Nanobody substitutions against an energy-coupling factor transport protein

The target is the energy-coupling factor transport system ATP-binding protein from Hydrogenoanaerobacterium: MDLLTAVEVTQLCLSYGERDVFSDISFRVNFGDIIGISGKSGCGKSSLLHCLCGIIPRFIPANIKGTVKIMGCDLAQMSLAEISTKIGLVGQNPETQVFMPTVEDEIAFGLENMCIAPVEIEQRIDWALDCVGMNGHRKTKPALLSGGQKQLIALACALSMDASIFLFDEPLAFVDEEGRKKLLPIIKNLAQDGKVVIMVDHMSENLQICNSIIGLENGTAKEHFNDTYTARY

The starting nanobody, numbered sequentially rather than by an antibody scheme, is: QVQLQESGGGLVQAGGSLRLSCAASGIIPKNPAWAWYRQTPGKQRERIAIIAAKGRIFYVDSVKGRFTISRDDAKNTMYLQMNSLIPEDTAVYYCNLRQFDDYTTTDFWGRGTQVTVSS

Backbone model:
Amino acid sequence: MDLLTAVEVTQLCLSYGERDVFSDISFRVNFGDIIGISGKSGCGKSSLLHCLCGIIPRFIPANIKGTVKIMGCDLAQMSLAEISTKIGLVGQNPETQVFMPTVEDEIAFGLENMCIAPVEIEQRIDWALDCVGMNGHRKTKPALLSGGQKQLIALACALSMDASIFLFDEPLAFVDEEGRKKLLPIIKNLAQDGKVVIMVDHMSENLQICNSIIGLENGTAKEHFNDTYTARY
Amino acid sequence: QVQLQESGGGLVQAGGSLRLSCAASGIIPKNPAWAWYRQTPGKQRERIAIIAAKGRIFYVDSVKGRFTISRDDAKNTMYLQMNSLIPEDTAVYYCNLRQFDDYTTTDFWGRGTQVTVSS
């Protein structure tokens, strides 16, 4: 039986030197949730996502306090390999996420670092590309892909690693309407499959797919439910 | 739109069992996720069990092994079998249906049913 709580954040505080970004952030995200993180540009939305996947503090130095648990495990005690098999990050700018010679090489990169056998790597690439509808682009140079197609490849990389938690940092920022029409149904399918989606965006229209919103204001967080009706006894 | 009606709540002795039902009627969402929530006075609703749209099942740790969620798609009905009840299980239990569209996600709620577990 799977534990319902996928992400548990307890009293998380972040600062860069003397610059405080946020303090005392606590929330939970359950499997099957699509959660939005809203707030003004520069308020710490991307930094929060980086804390949830271990980029902060491992690759971006910062003062961090509190705890982040991922599927019941303390993130601070997890290896990068363990994190990669649970959490996928799809960043804002597709040009900074893809650097391998072909699409299949891009997906294979993480799998090879996990020492997964070549036959299994092949099967995971096929499956991941099918999940994002990019089967025909397996041998394509990433430079030839649209911004939306590059975002789909970043998502395929996370899927190939068997991730259950997907972090999106303004995933529609460099994506036209055609890319939007492809990406949003896939995000819906992740939630329908019992996965977790956490989306950062500053435009409320992009967060309509979310079942609830965490607002970051003045370095604190408040969760807003869609409170359509409450019956009290 | 969809209407959700819970039933099967009531008073039960500690260690006892109850079976909750939630019947969906009206315009029923295609491929919804189903969930049970509960709420004690002064607290936010807690999601305790879910059936994802594609059939994966999750439980909060406090009910795992004691509660069983299920659905009957032919009857558009979800169930919660609650065994080994303890006084801490006393709450109003709500049925939830989650509809996924390409651009929006919508939660629908029942009116709730009271479960009271006496010591």

All structures and binding changes here come from a prediction model, not from laboratory measurements.

What does Tyr59Gly do in the binder's CDR2? The variant is predicted to bind better and becomes the running best. Position 59 keeps its backbone hydrogen bonds with target Asp2 and Leu4, while binder Ile57 gains one with Asp2 and rests against target Met1. Removing the ring may let this stretch settle closer to the target's N-terminus.

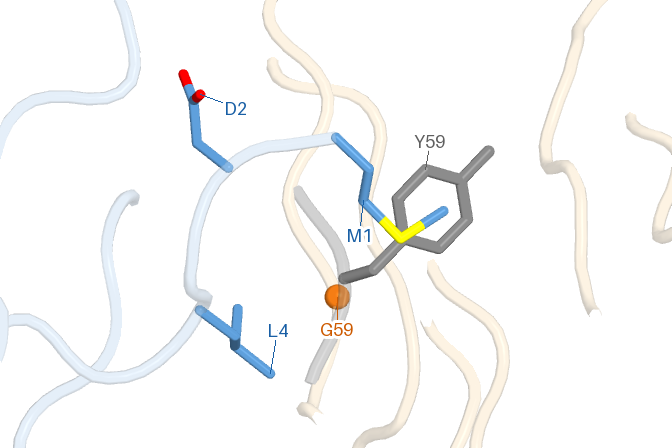
Tyr59Gly beside target Met1, Asp2 and Leu4, with the old side chain gray, the new residue orange and target residues blue. Dashes in these pictures mark polar contacts in a single prediction; some don't hold up in repeat predictions, and the text doesn't count them.

How does the neighboring substitution Phe58Leu fare? Predicted affinity is far lower, so Phe58 stays. Leucine still touches target Asp2, Leu4 and Phe31 but no longer reaches Leu3 or Gly194. This patch seems to need the breadth of a ring as well as hydrophobicity.

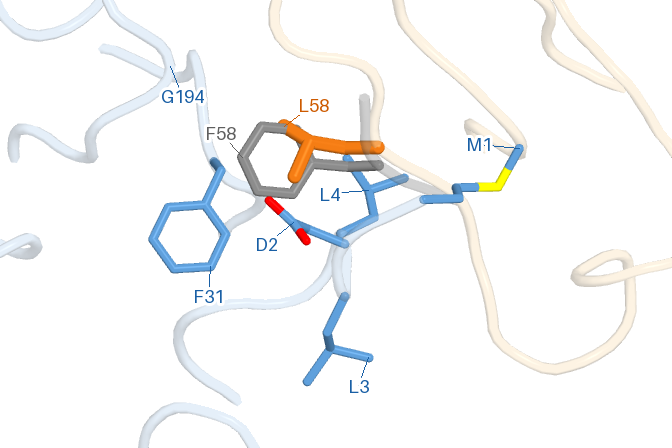
Phe58Leu among target Asp2, Leu3, Leu4, Phe31 and Gly194.

What about Ile57Asn, also in CDR2? The calculation strongly disfavors it, and Ile57 remains. Asparagine preserves the contacts with target Met1 and Asp2, although binder Lys54 loses hold of target Gln192. A polar amide may suit methionine less well, but the local contacts do not explain so large a drop.

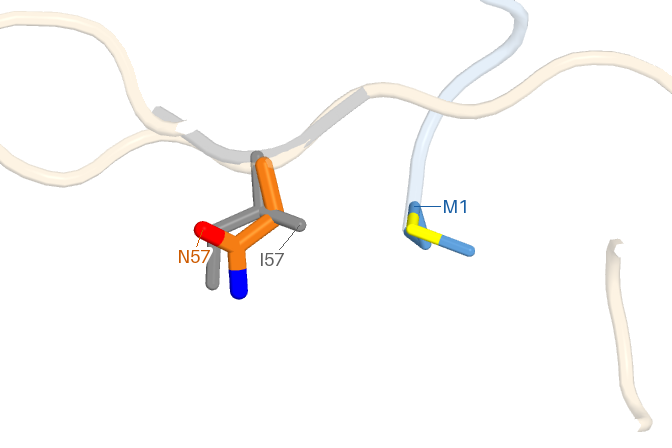
Ile57Asn next to target Met1.

What happens with Ala33Ser + Ile50Phe, in CDR1 and CDR2? By the model, this design is more likely to bind, and both substitutions carry forward. Binder residue 33 has no stable target contact either way. Ile50 touches only target Leu4, whereas Phe50 also covers Phe31 and Gly32. The wider nonpolar contact is a plausible cause, though this round cannot separate the two changes.

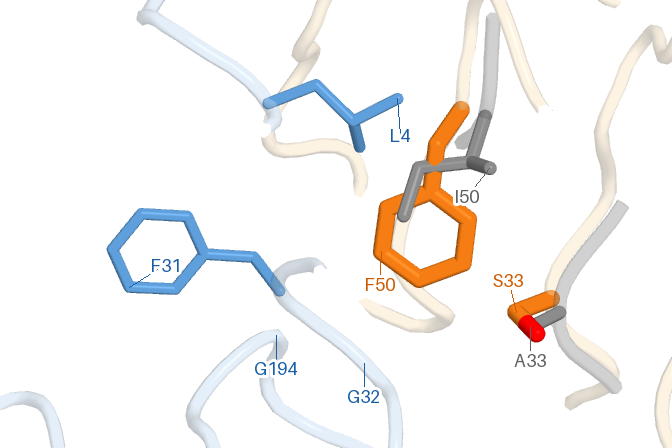
Ala33Ser + Ile50Phe with target Leu4, Phe31, Gly32 and Gly194.

How does Arg98Tyr in CDR3 compare? It is predicted to bind worse and is dropped. Arginine forms a salt bridge with target Asp33, hydrogen-bonds to the Gly32 backbone and lies against Asn211. Tyrosine instead meets target Asn189 and Gln192 as the binder shifts position, suggesting that the positive charge helps anchor the pose.

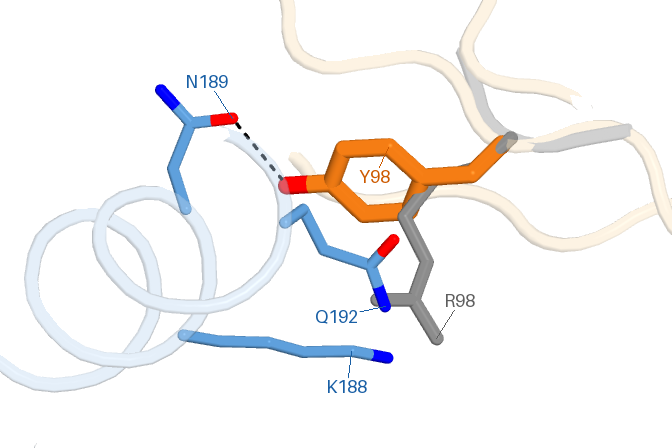
Arg98Tyr near target Lys188, Asn189 and Gln192, with the old binder overlaid on the new pose.

What comes of Ala52Asn in CDR2? Predicted affinity is about the same, so Ala52 stays. Alanine only grazes the target, while asparagine hydrogen-bonds to the backbone of target Gln192. However, binder Ala53 loses its own bond to that residue and binder Phe50 loses some packing, so the effects may cancel.

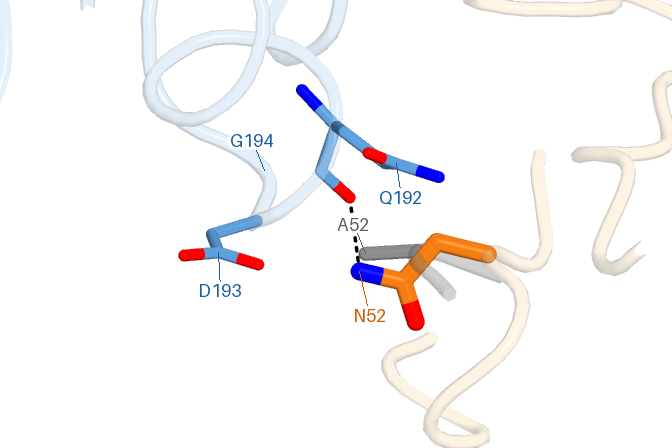
Ala52Asn beside target Gln192, Asp193 and Gly194.

Where does Phe50Gly + Thr104Gly lead? The pair is disfavored by the calculation and discarded. Gly50 gives up the ring's contacts with target Leu4, Phe31 and Gly32. CDR3 position 104 skims the target before and after, but its neighbor Tyr103 loses contact with target Leu184 and Ile209. Lost packing and a floppier loop could both contribute.

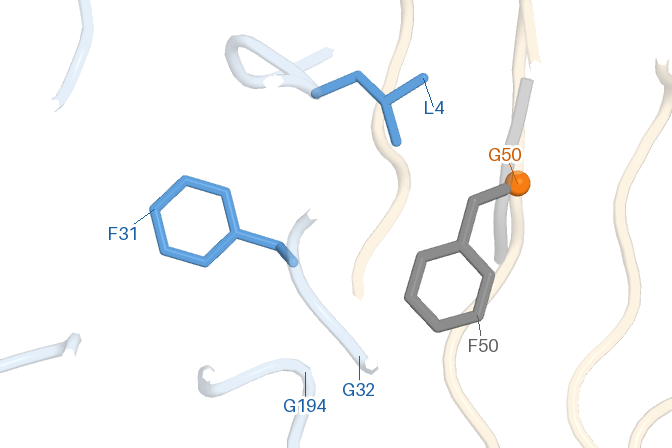
Phe50Gly with target Leu4, Phe31, Gly32 and Gly194.

What is the effect of Arg56Gly + Gly59Met in CDR2? The model finds binding far less likely, and the running best stands. The salt bridge from Arg56 to target Asp2 disappears. Met59 touches target Met1 and keeps the backbone bond with Asp2, but loses the one with Leu4. Either substitution might loosen the grip on the N-terminus.

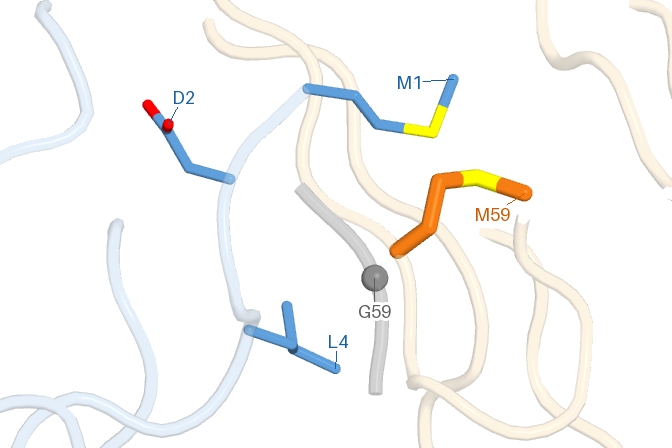
Gly59Met beside target Met1, Asp2 and Leu4.

How does the design respond to Asp102Met + Tyr103Met in CDR3? It is predicted to bind far worse, so neither is kept. In the running best, Asp102 pairs with target Lys188 and touches Pro185, while Tyr103 lies against target Leu184 and shares a backbone bond with Ile209. The variant cannot be placed reliably, so its contacts are unknown and any loss of these anchors is an inference.

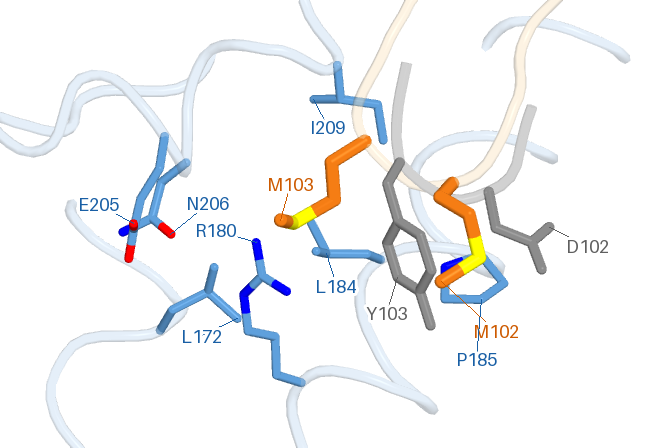
Asp102Met + Tyr103Met overlaid on the earlier pose, near target Leu184, Pro185 and Ile209.

And Tyr103Val + Asp107Leu, in the same loop? Predicted affinity falls sharply, and the pair is set aside. Val103 retains the backbone bond with target Ile209 but loses Leu184, probably because it is too short. Position 107 remains marginal, and binder Phe50 loses packing. The missing ring is a reasonable suspect, though it is not tested alone.

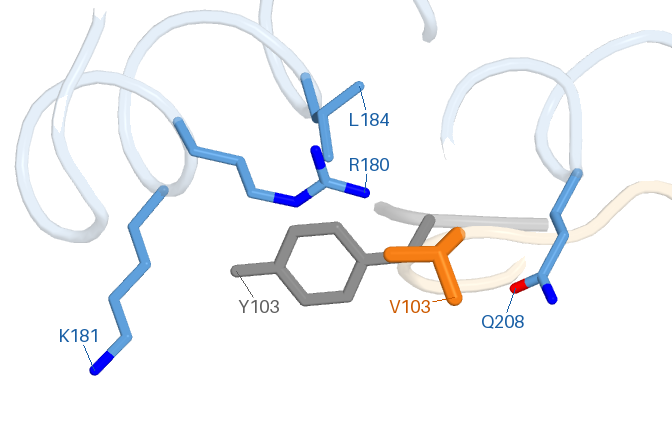
Tyr103Val with target Arg180, Lys181, Leu184 and Gln208.

What does Phe100Met + Asp101Ser do in CDR3? The calculation favors it, making this the running best. Met100 keeps the ring's contacts with target Ile34, Lys188 and Ala191 but leaves Gln192, which binder Lys54 engages again. Ser101, like the aspartate, only brushes the target. Flexible methionine may fit more easily here, but neither substitution can take sole credit.

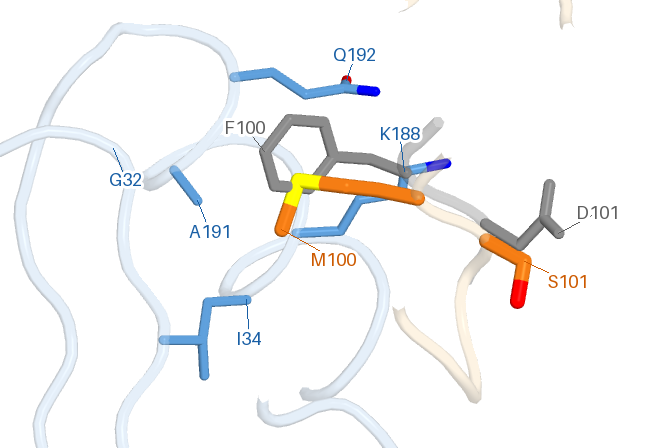
Phe100Met + Asp101Ser among target Ile34, Lys188, Ala191 and Gln192.

How does Pro29Gly + Thr104Val turn out? The model rates it about as likely to bind, and it is not adopted. CDR1 position 29 makes no lasting target contact, and valine at 104 skirts target Gln208 and Ile209 just as threonine does. Neither side chain appears to contribute much.

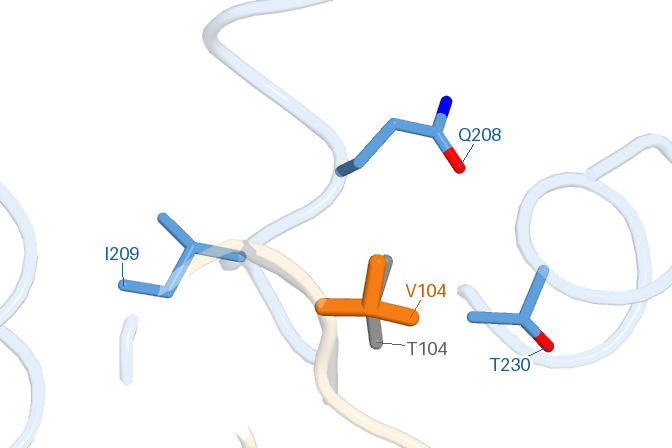
Thr104Val near target Gln208, Ile209 and Thr230.

What follows from Met100Glu + Asp107Ser? Predicted affinity is lower, so the running best is unchanged. Glu100 gains a salt bridge to target Lys188 but abandons Ile34 and Ala191, and binder Asp102 loses its bridge to that same lysine. Position 107 stays peripheral. The design apparently sacrifices nonpolar packing merely to exchange one charge pair for another.

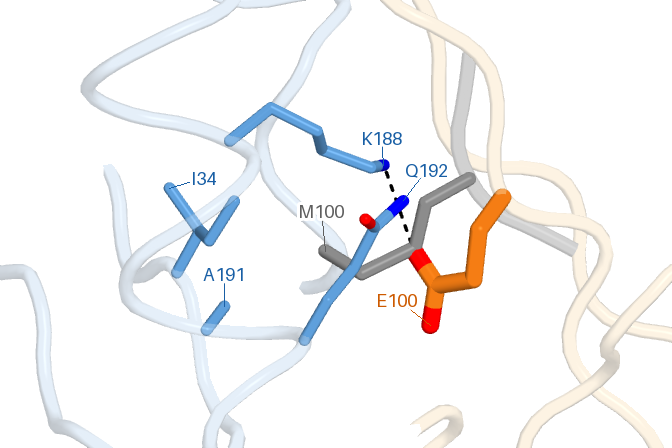
Met100Glu among target Ile34, Lys188, Ala191 and Gln192.

What about Asn31Asp + Tyr103Phe, in CDR1 and CDR3? Predicted binding is essentially unchanged, and the pair is not carried forward. Binder residue 31 still just grazes target Gln192. Phe103 keeps both the packing against target Leu184 and the backbone bond with Ile209, which suggests that the tyrosine hydroxyl is dispensable.

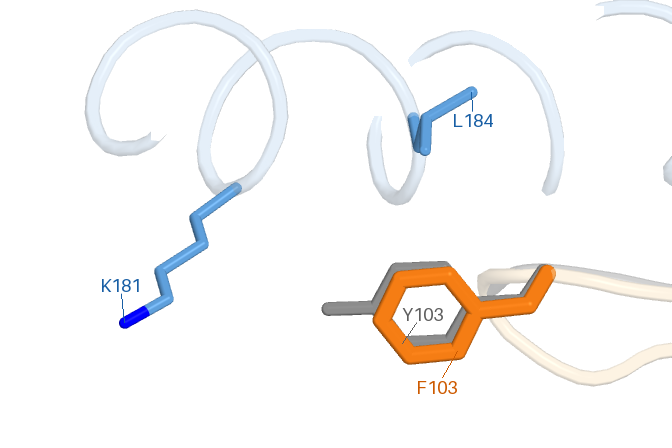
Tyr103Phe beside target Lys181 and Leu184.

The best design overall carries Ala33Ser + Ile50Phe + Tyr59Gly + Phe100Met + Asp101Ser and is predicted to bind far better than the start, with a confidently modelled interface: QVQLQESGGGLVQAGGSLRLSCAASGIIPKNPSWAWYRQTPGKQRERIAFIAAKGRIFGVDSVKGRFTISRDDAKNTMYLQMNSLIPEDTAVYYCNLRQMSDYTTTDFWGRGTQVTVSS

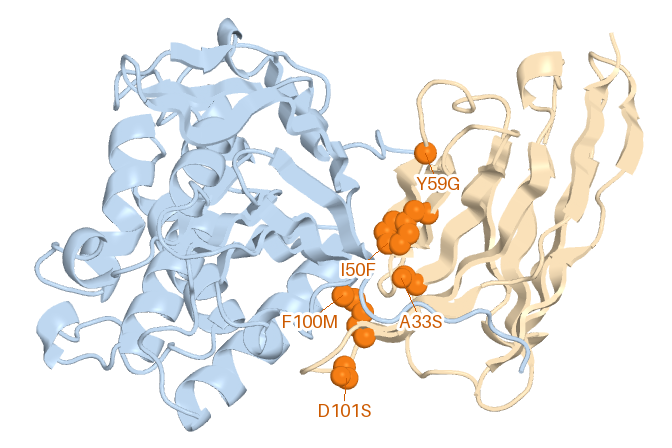
The final complex, with the target pale blue, the binder pale orange and side chains that differ from the start as orange spheres.

The predictions favor a binder that holds this target with both CDR2 and CDR3. In CDR2, they prefer aromatic rings at 50 and 58 around target Phe31, hydrophobic isoleucine at 57 beside target Met1, and glycine at 59, whose backbone pairs with the target's N-terminus. In CDR3, they prefer arginine at 98 facing target Asp33, a nonpolar side chain such as methionine at 100 against target Ile34 and Ala191, and either tyrosine or phenylalanine at 103 against target Leu184. The favored designs also retain salt bridges from binder Arg56 and Asp102 to target Asp2 and Lys188, respectively.

The calculation argues against leucine at binder position 58, asparagine at 57 and tyrosine at 98. Less certainly, because the evidence comes from paired substitutions, it also argues against stripping the side chain at 50 or 56, restoring bulk at 59, placing an acid at 100, or losing the charge at 102 or the ring at 103.